Notebook on a two-helix contact with an LPS-assembly lipoprotein

The target is the LPS-assembly lipoprotein from Rhodobacterales, possibly only one domain of it. Proteins of this family help deliver lipopolysaccharide to the bacterial outer membrane. All structures and outcomes here are computed, the outcomes from modelled interfaces; none is measured at the bench.

Target sequence: MSLSKSSLARRNVLKSLAGIGLAGLAACGFSPAYAPGGAASRLHGRTLLPDPNSEESYLLIRELEQRLGRAGSVDYALELTLRISESRLAVNAANDTTRFRVSGDLDYKLRDASGALLTEGQVTNFTGYSATGSTVATQAAGRAARARIVTMLADLLMSRLIAELPAPATAET

The site combines strand residues (A77, L78, E79, T81, K109, R111) with loops around L48 to D51, A71 to Y76 and D112 to L117. It offers greasy and small surfaces beside charged ones: R111 and K109 are positive, E79 and D51 negative.

The binder is a 75-residue minibinder, and two of its helices supply nearly all the contacts. On helix 1, R3 pairs with the target's D51, E17 pairs with R111, and E10 lies against E79, which carries the same charge. On helix 2, F65 and Y61 cover the middle of the site, R58 and I62 meet S114, and Y72 reaches L48, A71 and V74.

Starting binder sequence: SLRAQLRAHERALSELEREMAELRRDIAELEAAGENPEEVEELKELLAEVRGIWEQVRAQYIPVFAEIARRYAHQ

A model of the two together, with the target as the first chain:
Amino acid sequence: MSLSKSSLARRNVLKSLAGIGLAGLAACGFSPAYAPGGAASRLHGRTLLPDPNSEESYLLIRELEQRLGRAGSVDYALELTLRISESRLAVNAANDTTRFRVSGDLDYKLRDASGALLTEGQVTNFTGYSATGSTVATQAAGRAARARIVTMLADLLMSRLIAELPAPATAET
Amino acid sequence: SLRAQLRAHERALSELEREMAELRRDIAELEAAGENPEEVEELKELLAEVRGIWEQVRAQYIPVFAEIARRYAHQ
């Protein structure tokens, strides 16, 4: 087995990168998220989203496609784990539930083509809905609250990815 | 299933990275205490073994990711 060819190629690439240098990047500055070269620009259209496995994860993936664009090339892979729960928030004197809390947790990991973990974390939020209407109205309010929590988590995730994406690699001096 | 393969590799990478971080933390604590150089050496050998496995999983991840990327380029 010839490992020497890959070793020589790697060494030659490293020598070439060291020789080229990135003198053009000496003008450091903070870039807005959506400017060319910014974090949102690097992710947009280049991020593979996972397949949905539930109604709420389908909504989440759709919301994220609106923000990240449909992948036309794949430079990043995003792993997501969504958990949504409801609990009683308030009861009346007859011990009937009058309000529900909807809580959402979204774990995420972002990797590049090399398998490098670029960022990971969790975003959380909550909302509520009234249970004082008819059964149909309460079910509709519950569905609307679940949709709201998904939208809120998508916005939080986008803010985290934009803030946490490492700067592009640069040559060493 | 390419996506299932990618997810399996992602889970494996995450587990190995957690193990490596724990080993690095244990080594740093023992070195700071100035204790038991034999145990430090054993942990460093284990860390090297876990890193080797991590590199093998990355080697499997790379072509799966590339094939997914290739298929998107042709849609």

1. F65L. Under F65L, the interface with the target is predicted to become much weaker, so the starting design remains the parent. F65, on helix 2, lies against the target's V74, D75, Y76, A77, D112 and A113. With L65 the model finds no placement it can trust. Leucine is greasy too, but it is smaller and has no aromatic ring, which probably leaves this broad contact underfilled.

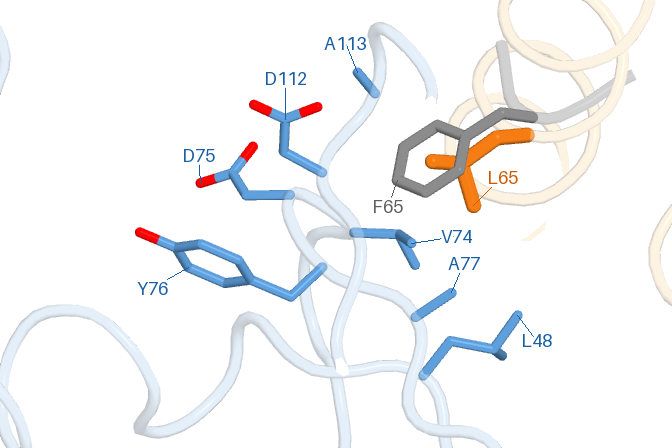
Close-up of F65L laid onto the earlier design's pose, old side chain gray, new one orange, and target residues blue, including V74, Y76, A77 and D112. Here and below, any dashes link polar atoms that lie close in one sampled model; the discussion ignores those that don't recur across predictions.

2. E17K. The E17K variant's affinity for the target is estimated to be far lower than that of the parent, which is kept. E17, on helix 1, forms a salt bridge with the target's R111. K17 brings a positive charge to a positive partner, and the mutant has no reliable modelled pose. Repulsion in place of attraction is the likely reason.

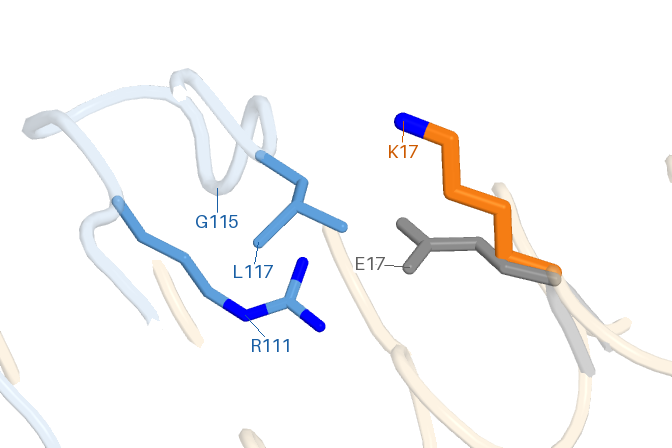
Close-up of E17K laid onto the earlier design's pose, with target residues R111, G115 and L117.

3. L13F. Against the parent, L13F likely loses on binding, by a plain but not drastic margin; the starting design stays. L13, on helix 1, rests on the target's R111. F13 keeps that contact and adds G115, yet the binder's S14 loses its hydrogen bond to R111. The bulkier ring may disturb its neighbor, at a cost the extra contact does not repay.

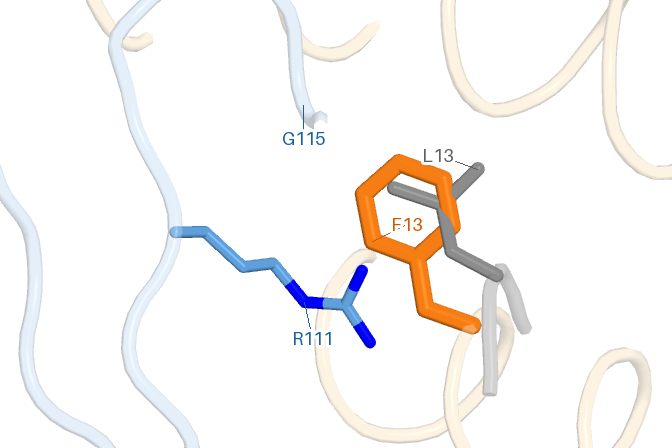
Close-up of L13F beside target residues R111 and G115.

4. A73R. A73R is predicted to leave the hold of the binder on the target about as it was, and the parent is unchanged. A73, near the end of helix 2, has only a marginal contact with the target's G72, and so does R73. The long, charged side chain seems to find no useful partner here.

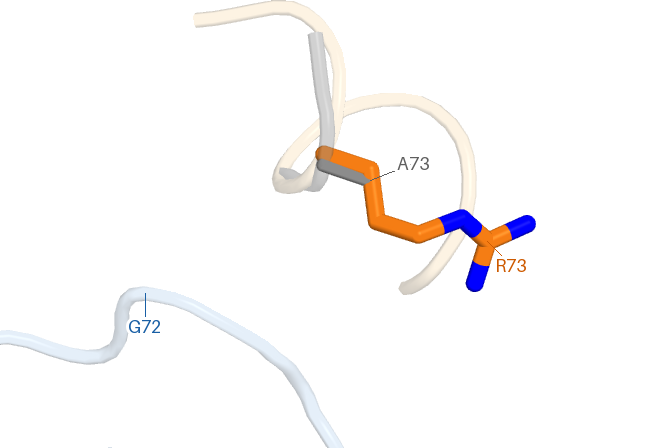
Close-up of A73R near target residue G72.

5. Y61L. Under Y61L, the interface with the target is expected to become much weaker; the starting design is still the parent. Y61, on helix 2, covers R111, A113, S114 and G115 of the target, and its side chain hydrogen-bonds to the backbone of D112. L61 gives no dependable pose. Leucine has neither the ring nor the hydroxyl, so both kinds of contact probably suffer.

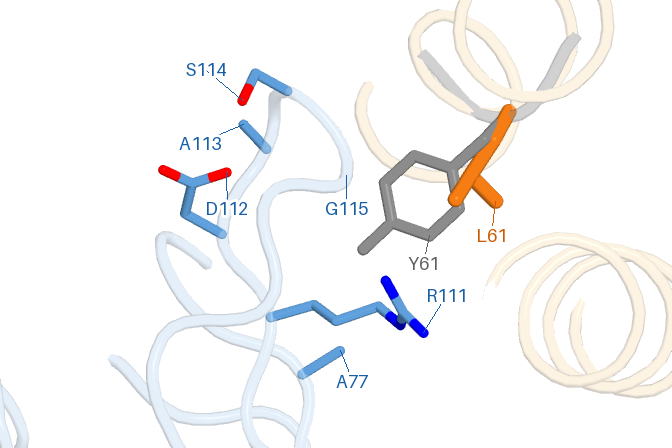
Close-up of Y61L laid onto the earlier design's pose, with target residues A77, R111, D112, A113, S114 and G115.

6. F65T. The F65T variant's affinity for the target is estimated to be far lower than that of the parent, which stays in place. This mutant returns to the residue that spans V74 to A77, D112 and A113. T65 is small and partly polar, and the model again loses a trustworthy pose. Too little greasy surface is the likely problem.

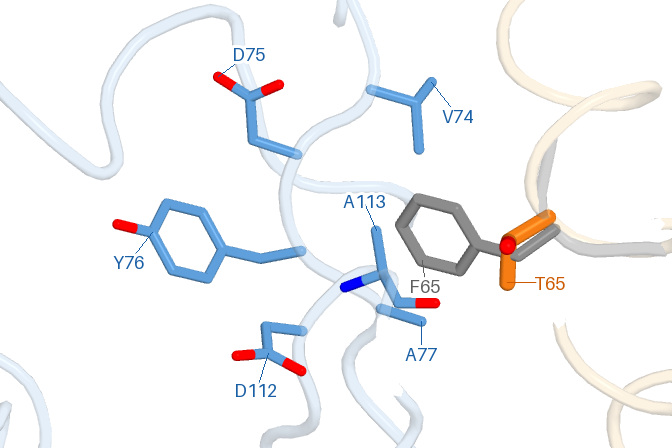
Close-up of F65T laid onto the earlier design's pose, with target residues V74, D75, Y76, A77, D112 and A113.

7. A8R. Against the parent, A8R likely wins on binding, and the substitution is carried forward: the starting design plus A8R is the new parent. Position 8 is on helix 1. Neither A8 nor R8 makes a steady contact with the target, so the modelled contacts do not explain the predicted gain.

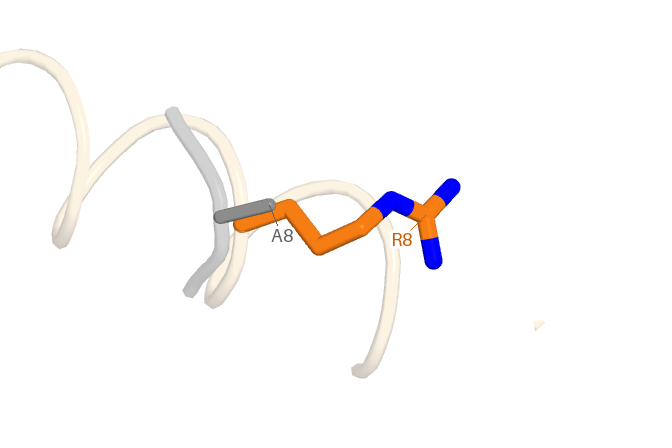
Close-up of A8R, where no target residue is close enough to be drawn.

8. Y61M. Y61M is predicted to leave the hold of the binder on the target much looser than in the parent, so A8R alone is retained. The tyrosine's contacts with R111, A113, S114 and G115, and its hydrogen bond to the backbone of D112, give way to a pose the model cannot settle. Methionine is long and greasy, but it lacks the ring and the hydroxyl, which likely matter here.

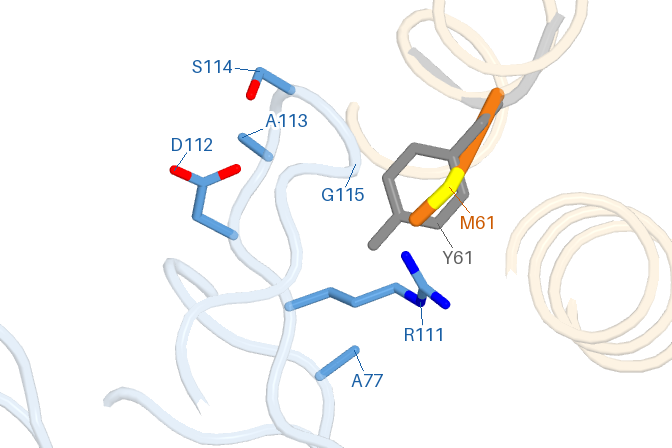
Close-up of Y61M laid onto the earlier design's pose, with target residues A77, R111, D112, A113, S114 and G115.

9. F65E. Under F65E, the interface with the target is predicted to become much weaker, and the A8R parent stands. The substitution puts a negative charge where a greasy ring met V74, Y76, A77 and A113, with the target's acidic D75 and D112 also in contact. No credible pose remains. A charged group is probably a poor fit for such a surface.

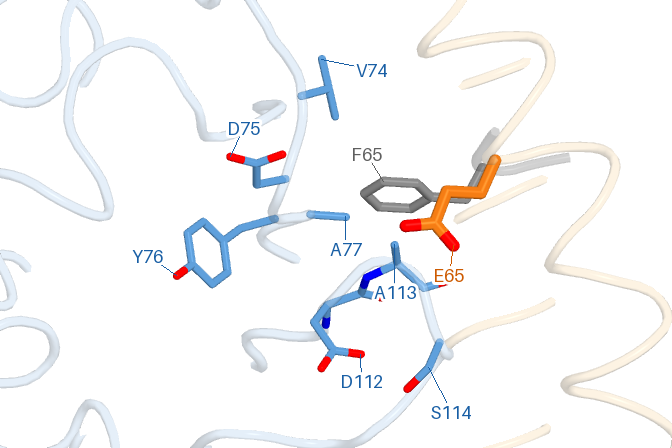
Close-up of F65E laid onto the earlier design's pose, with target residues V74, D75, Y76, A77, D112, A113 and S114.

10. Y61P. The Y61P variant's affinity for the target is estimated to be far lower than that of the parent, which does not change. P61 replaces the tyrosine that touches R111 and the A113 to G115 loop, and the modelled placement becomes unreliable. Proline lacks the aromatic side chain and also tends to break helices, so the damage may reach beyond this one contact.

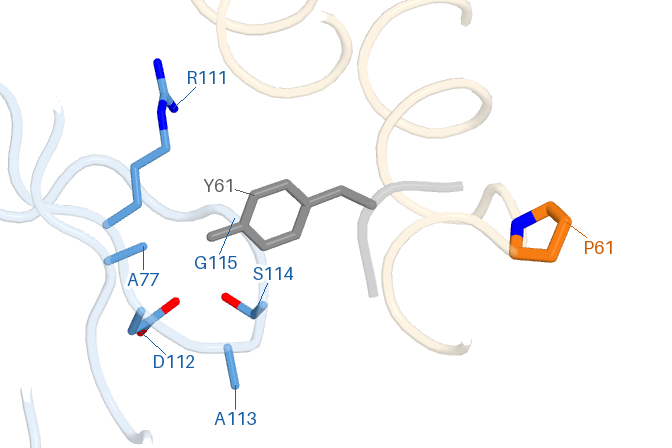
Close-up of Y61P laid onto the earlier design's pose, with target residues A77, R111, D112, A113, S114 and G115.

11. F65A. Against the parent, F65A likely loses on binding by a wide margin; the A8R design is kept. Cutting the side chain to a single methyl group removes most of what reached V74, D75, Y76, A77, D112 and A113. The model offers no firm pose for this mutant. Lost size is the simplest explanation.

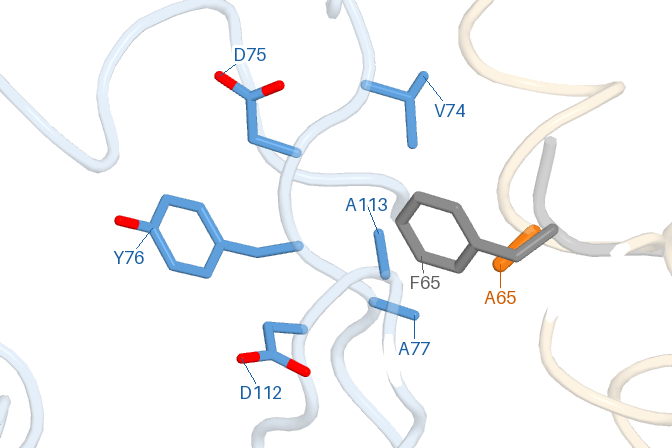
Close-up of F65A laid onto the earlier design's pose, with target residues V74, D75, Y76, A77, D112 and A113.

12. R58E. R58E is predicted to leave the hold of the binder on the target far looser, and the parent remains A8R. R58, on helix 2, hydrogen-bonds to S114 of the target, both to its backbone and to its side chain. With E58 the pose is no longer dependable. The substitution swaps a long positive group for a shorter negative one, which probably cannot keep the same bonds.

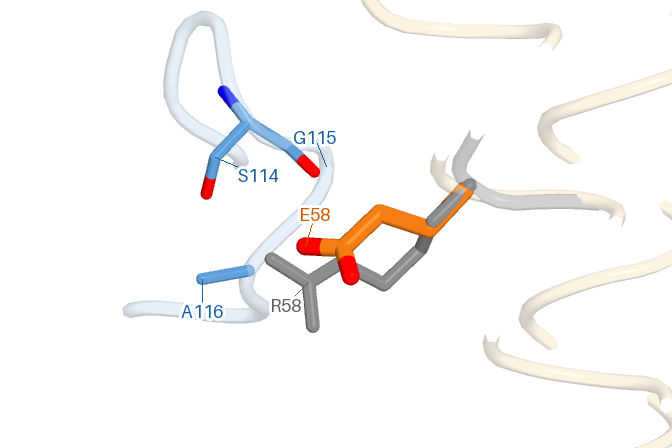
Close-up of R58E laid onto the earlier design's pose, with target residues S114, G115 and A116.

13. I62L. Under I62L, the interface with the target is expected to become weaker, though not drastically, so the parent is unchanged. I62, on helix 2, sits against S114; L62 moves to A113 instead. L13 gains a contact with G115, and R58 gains G115 and A116, but Y61 loses its hydrogen bond to the backbone of D112. That loss may outweigh the added contacts.

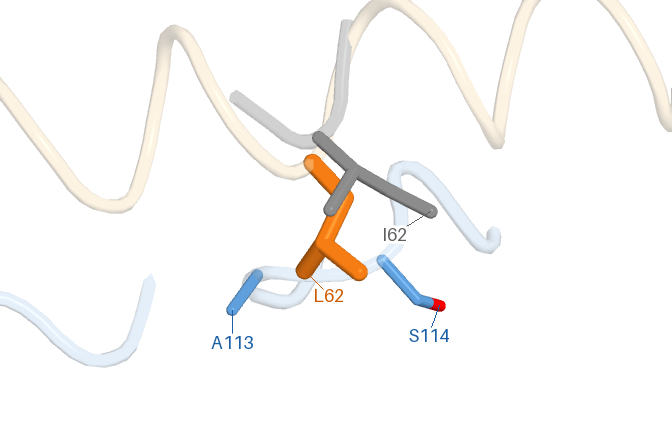
Close-up of I62L beside target residues A113 and S114.

14. Y72E. The Y72E variant's affinity for the target is estimated to be lower than that of the parent, and A8R is still the design to beat. Y72, near the end of helix 2, touches L48, A71 and V74. E72 keeps only V74. A charged side chain is likely ill suited to this mostly greasy patch.

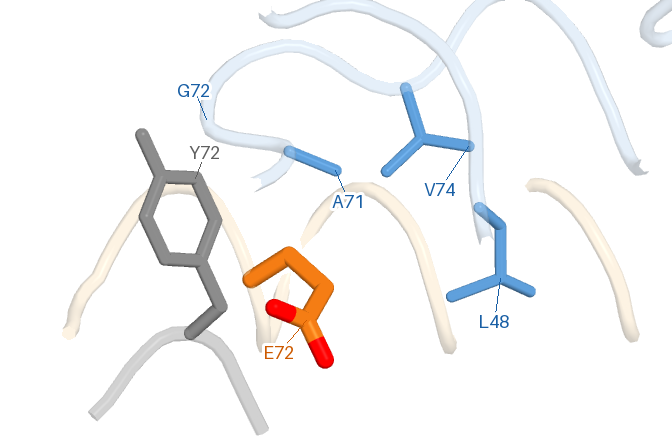
Close-up of Y72E with target residues L48, A71, G72 and V74.

15. Y61K. Against the parent, Y61K likely loses heavily on binding, and the A8R design stays. K61 replaces the ring that lay against R111, A113, S114 and G115, and the model has no pose worth trusting. Lysine is not aromatic, and it adds a positive charge near the target's positive R111; either could contribute.

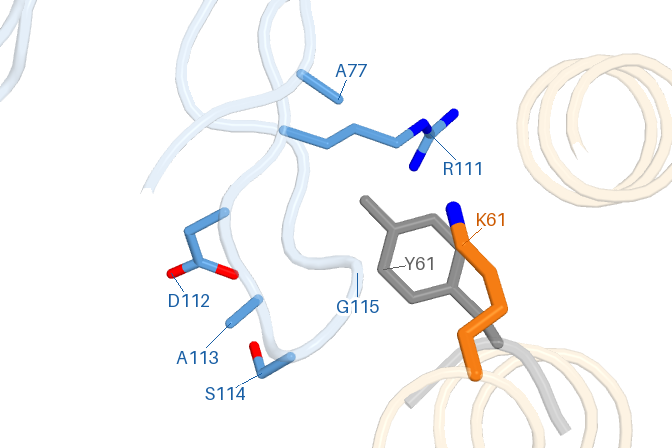
Close-up of Y61K laid onto the earlier design's pose, with target residues A77, R111, D112, A113, S114 and G115.

16. E10M. E10M is predicted to leave the hold of the binder on the target tighter, and it is carried forward, making A8R/E10M the parent. E10, on helix 1, lies against E79 despite their matching negative charges. M10 still touches E79 and adds A77 and R111, while R58 gains contact with S114. Removing the repulsion and adding greasy surface probably both help.

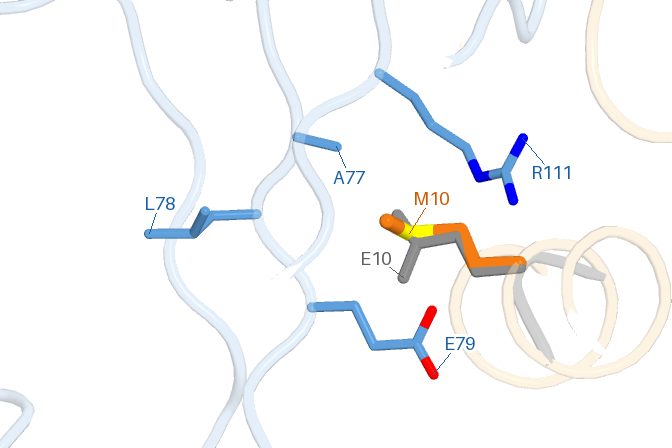
Close-up of E10M with the old binder laid onto the new pose, showing target residues A77, L78, E79 and R111.

17. Y72I. Under Y72I, the interface with the target is predicted to become neither clearly stronger nor weaker, so A8R/E10M stays the parent. I72 gives up L48 and A71, keeps V74 and adds G72, while the binder's I68 now reaches L48. A smaller greasy side chain seems acceptable here, perhaps because I68 makes up part of the loss.

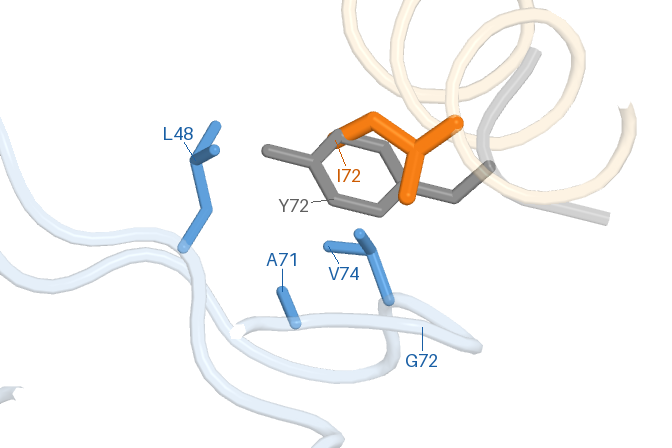
Close-up of Y72I with the old binder laid onto the new pose, showing target residues L48, A71, G72 and V74.

18. I62Y. The I62Y variant's affinity for the target is estimated to be lower than that of the parent, which is retained. Like L62, Y62 trades S114 for A113. R58 gains a hydrogen bond to S114 but loses its packing there, and Y61 no longer touches R111. The larger side chain probably crowds its neighbors.

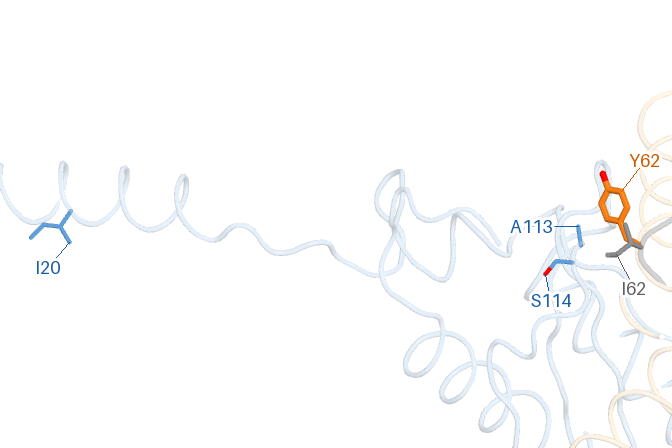
Close-up of I62Y with target residues I20, A113 and S114.

The best design overall is therefore the starting binder with A8R/E10M, predicted to bind far better than the start.

Final binder sequence: SLRAQLRRHMRALSELEREMAELRRDIAELEAAGENPEEVEELKELLAEVRGIWEQVRAQYIPVFAEIARRYAHQ

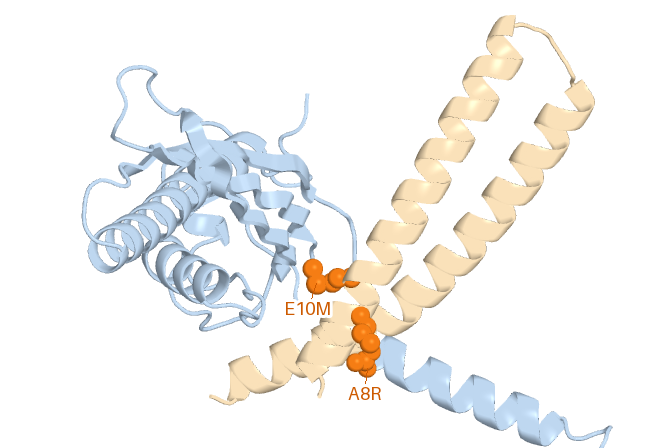
The whole final complex, target pale blue and binder pale orange, with the side chains that differ from the start as orange spheres.

What this target wants from a binder, as far as the predictions go, is an aromatic core on one helix with matched charges and greasy contacts around it. Position 65 favors phenylalanine against V74 to A77, D112 and A113: leucine, threonine, alanine and glutamate all fail badly. Position 61 favors tyrosine, which joins ring contacts to a hydrogen bond with the backbone of D112; leucine, methionine, proline and lysine are all heavily penalized.

Around that core, the predictions favor an acid at 17 to face R111 and an arginine at 58 to hold S114, though each rests on a single charge-reversing substitution. Position 10 favors greasy methionine over an acid beside E79. Position 72 accepts tyrosine or isoleucine but not glutamate. Leucine at 13 and isoleucine at 62 do better than the bulkier or reshaped side chains tried, whose losses come with disturbed neighbors.

Position 73 appears indifferent to arginine. Arginine at 8 is favored for reasons the contacts do not show, so it is a weaker guide to other designs. The things to avoid are like charges facing R111 or E79, charged or undersized side chains in the aromatic core, and substitutions that upset Y61 or S14 for the sake of one more contact.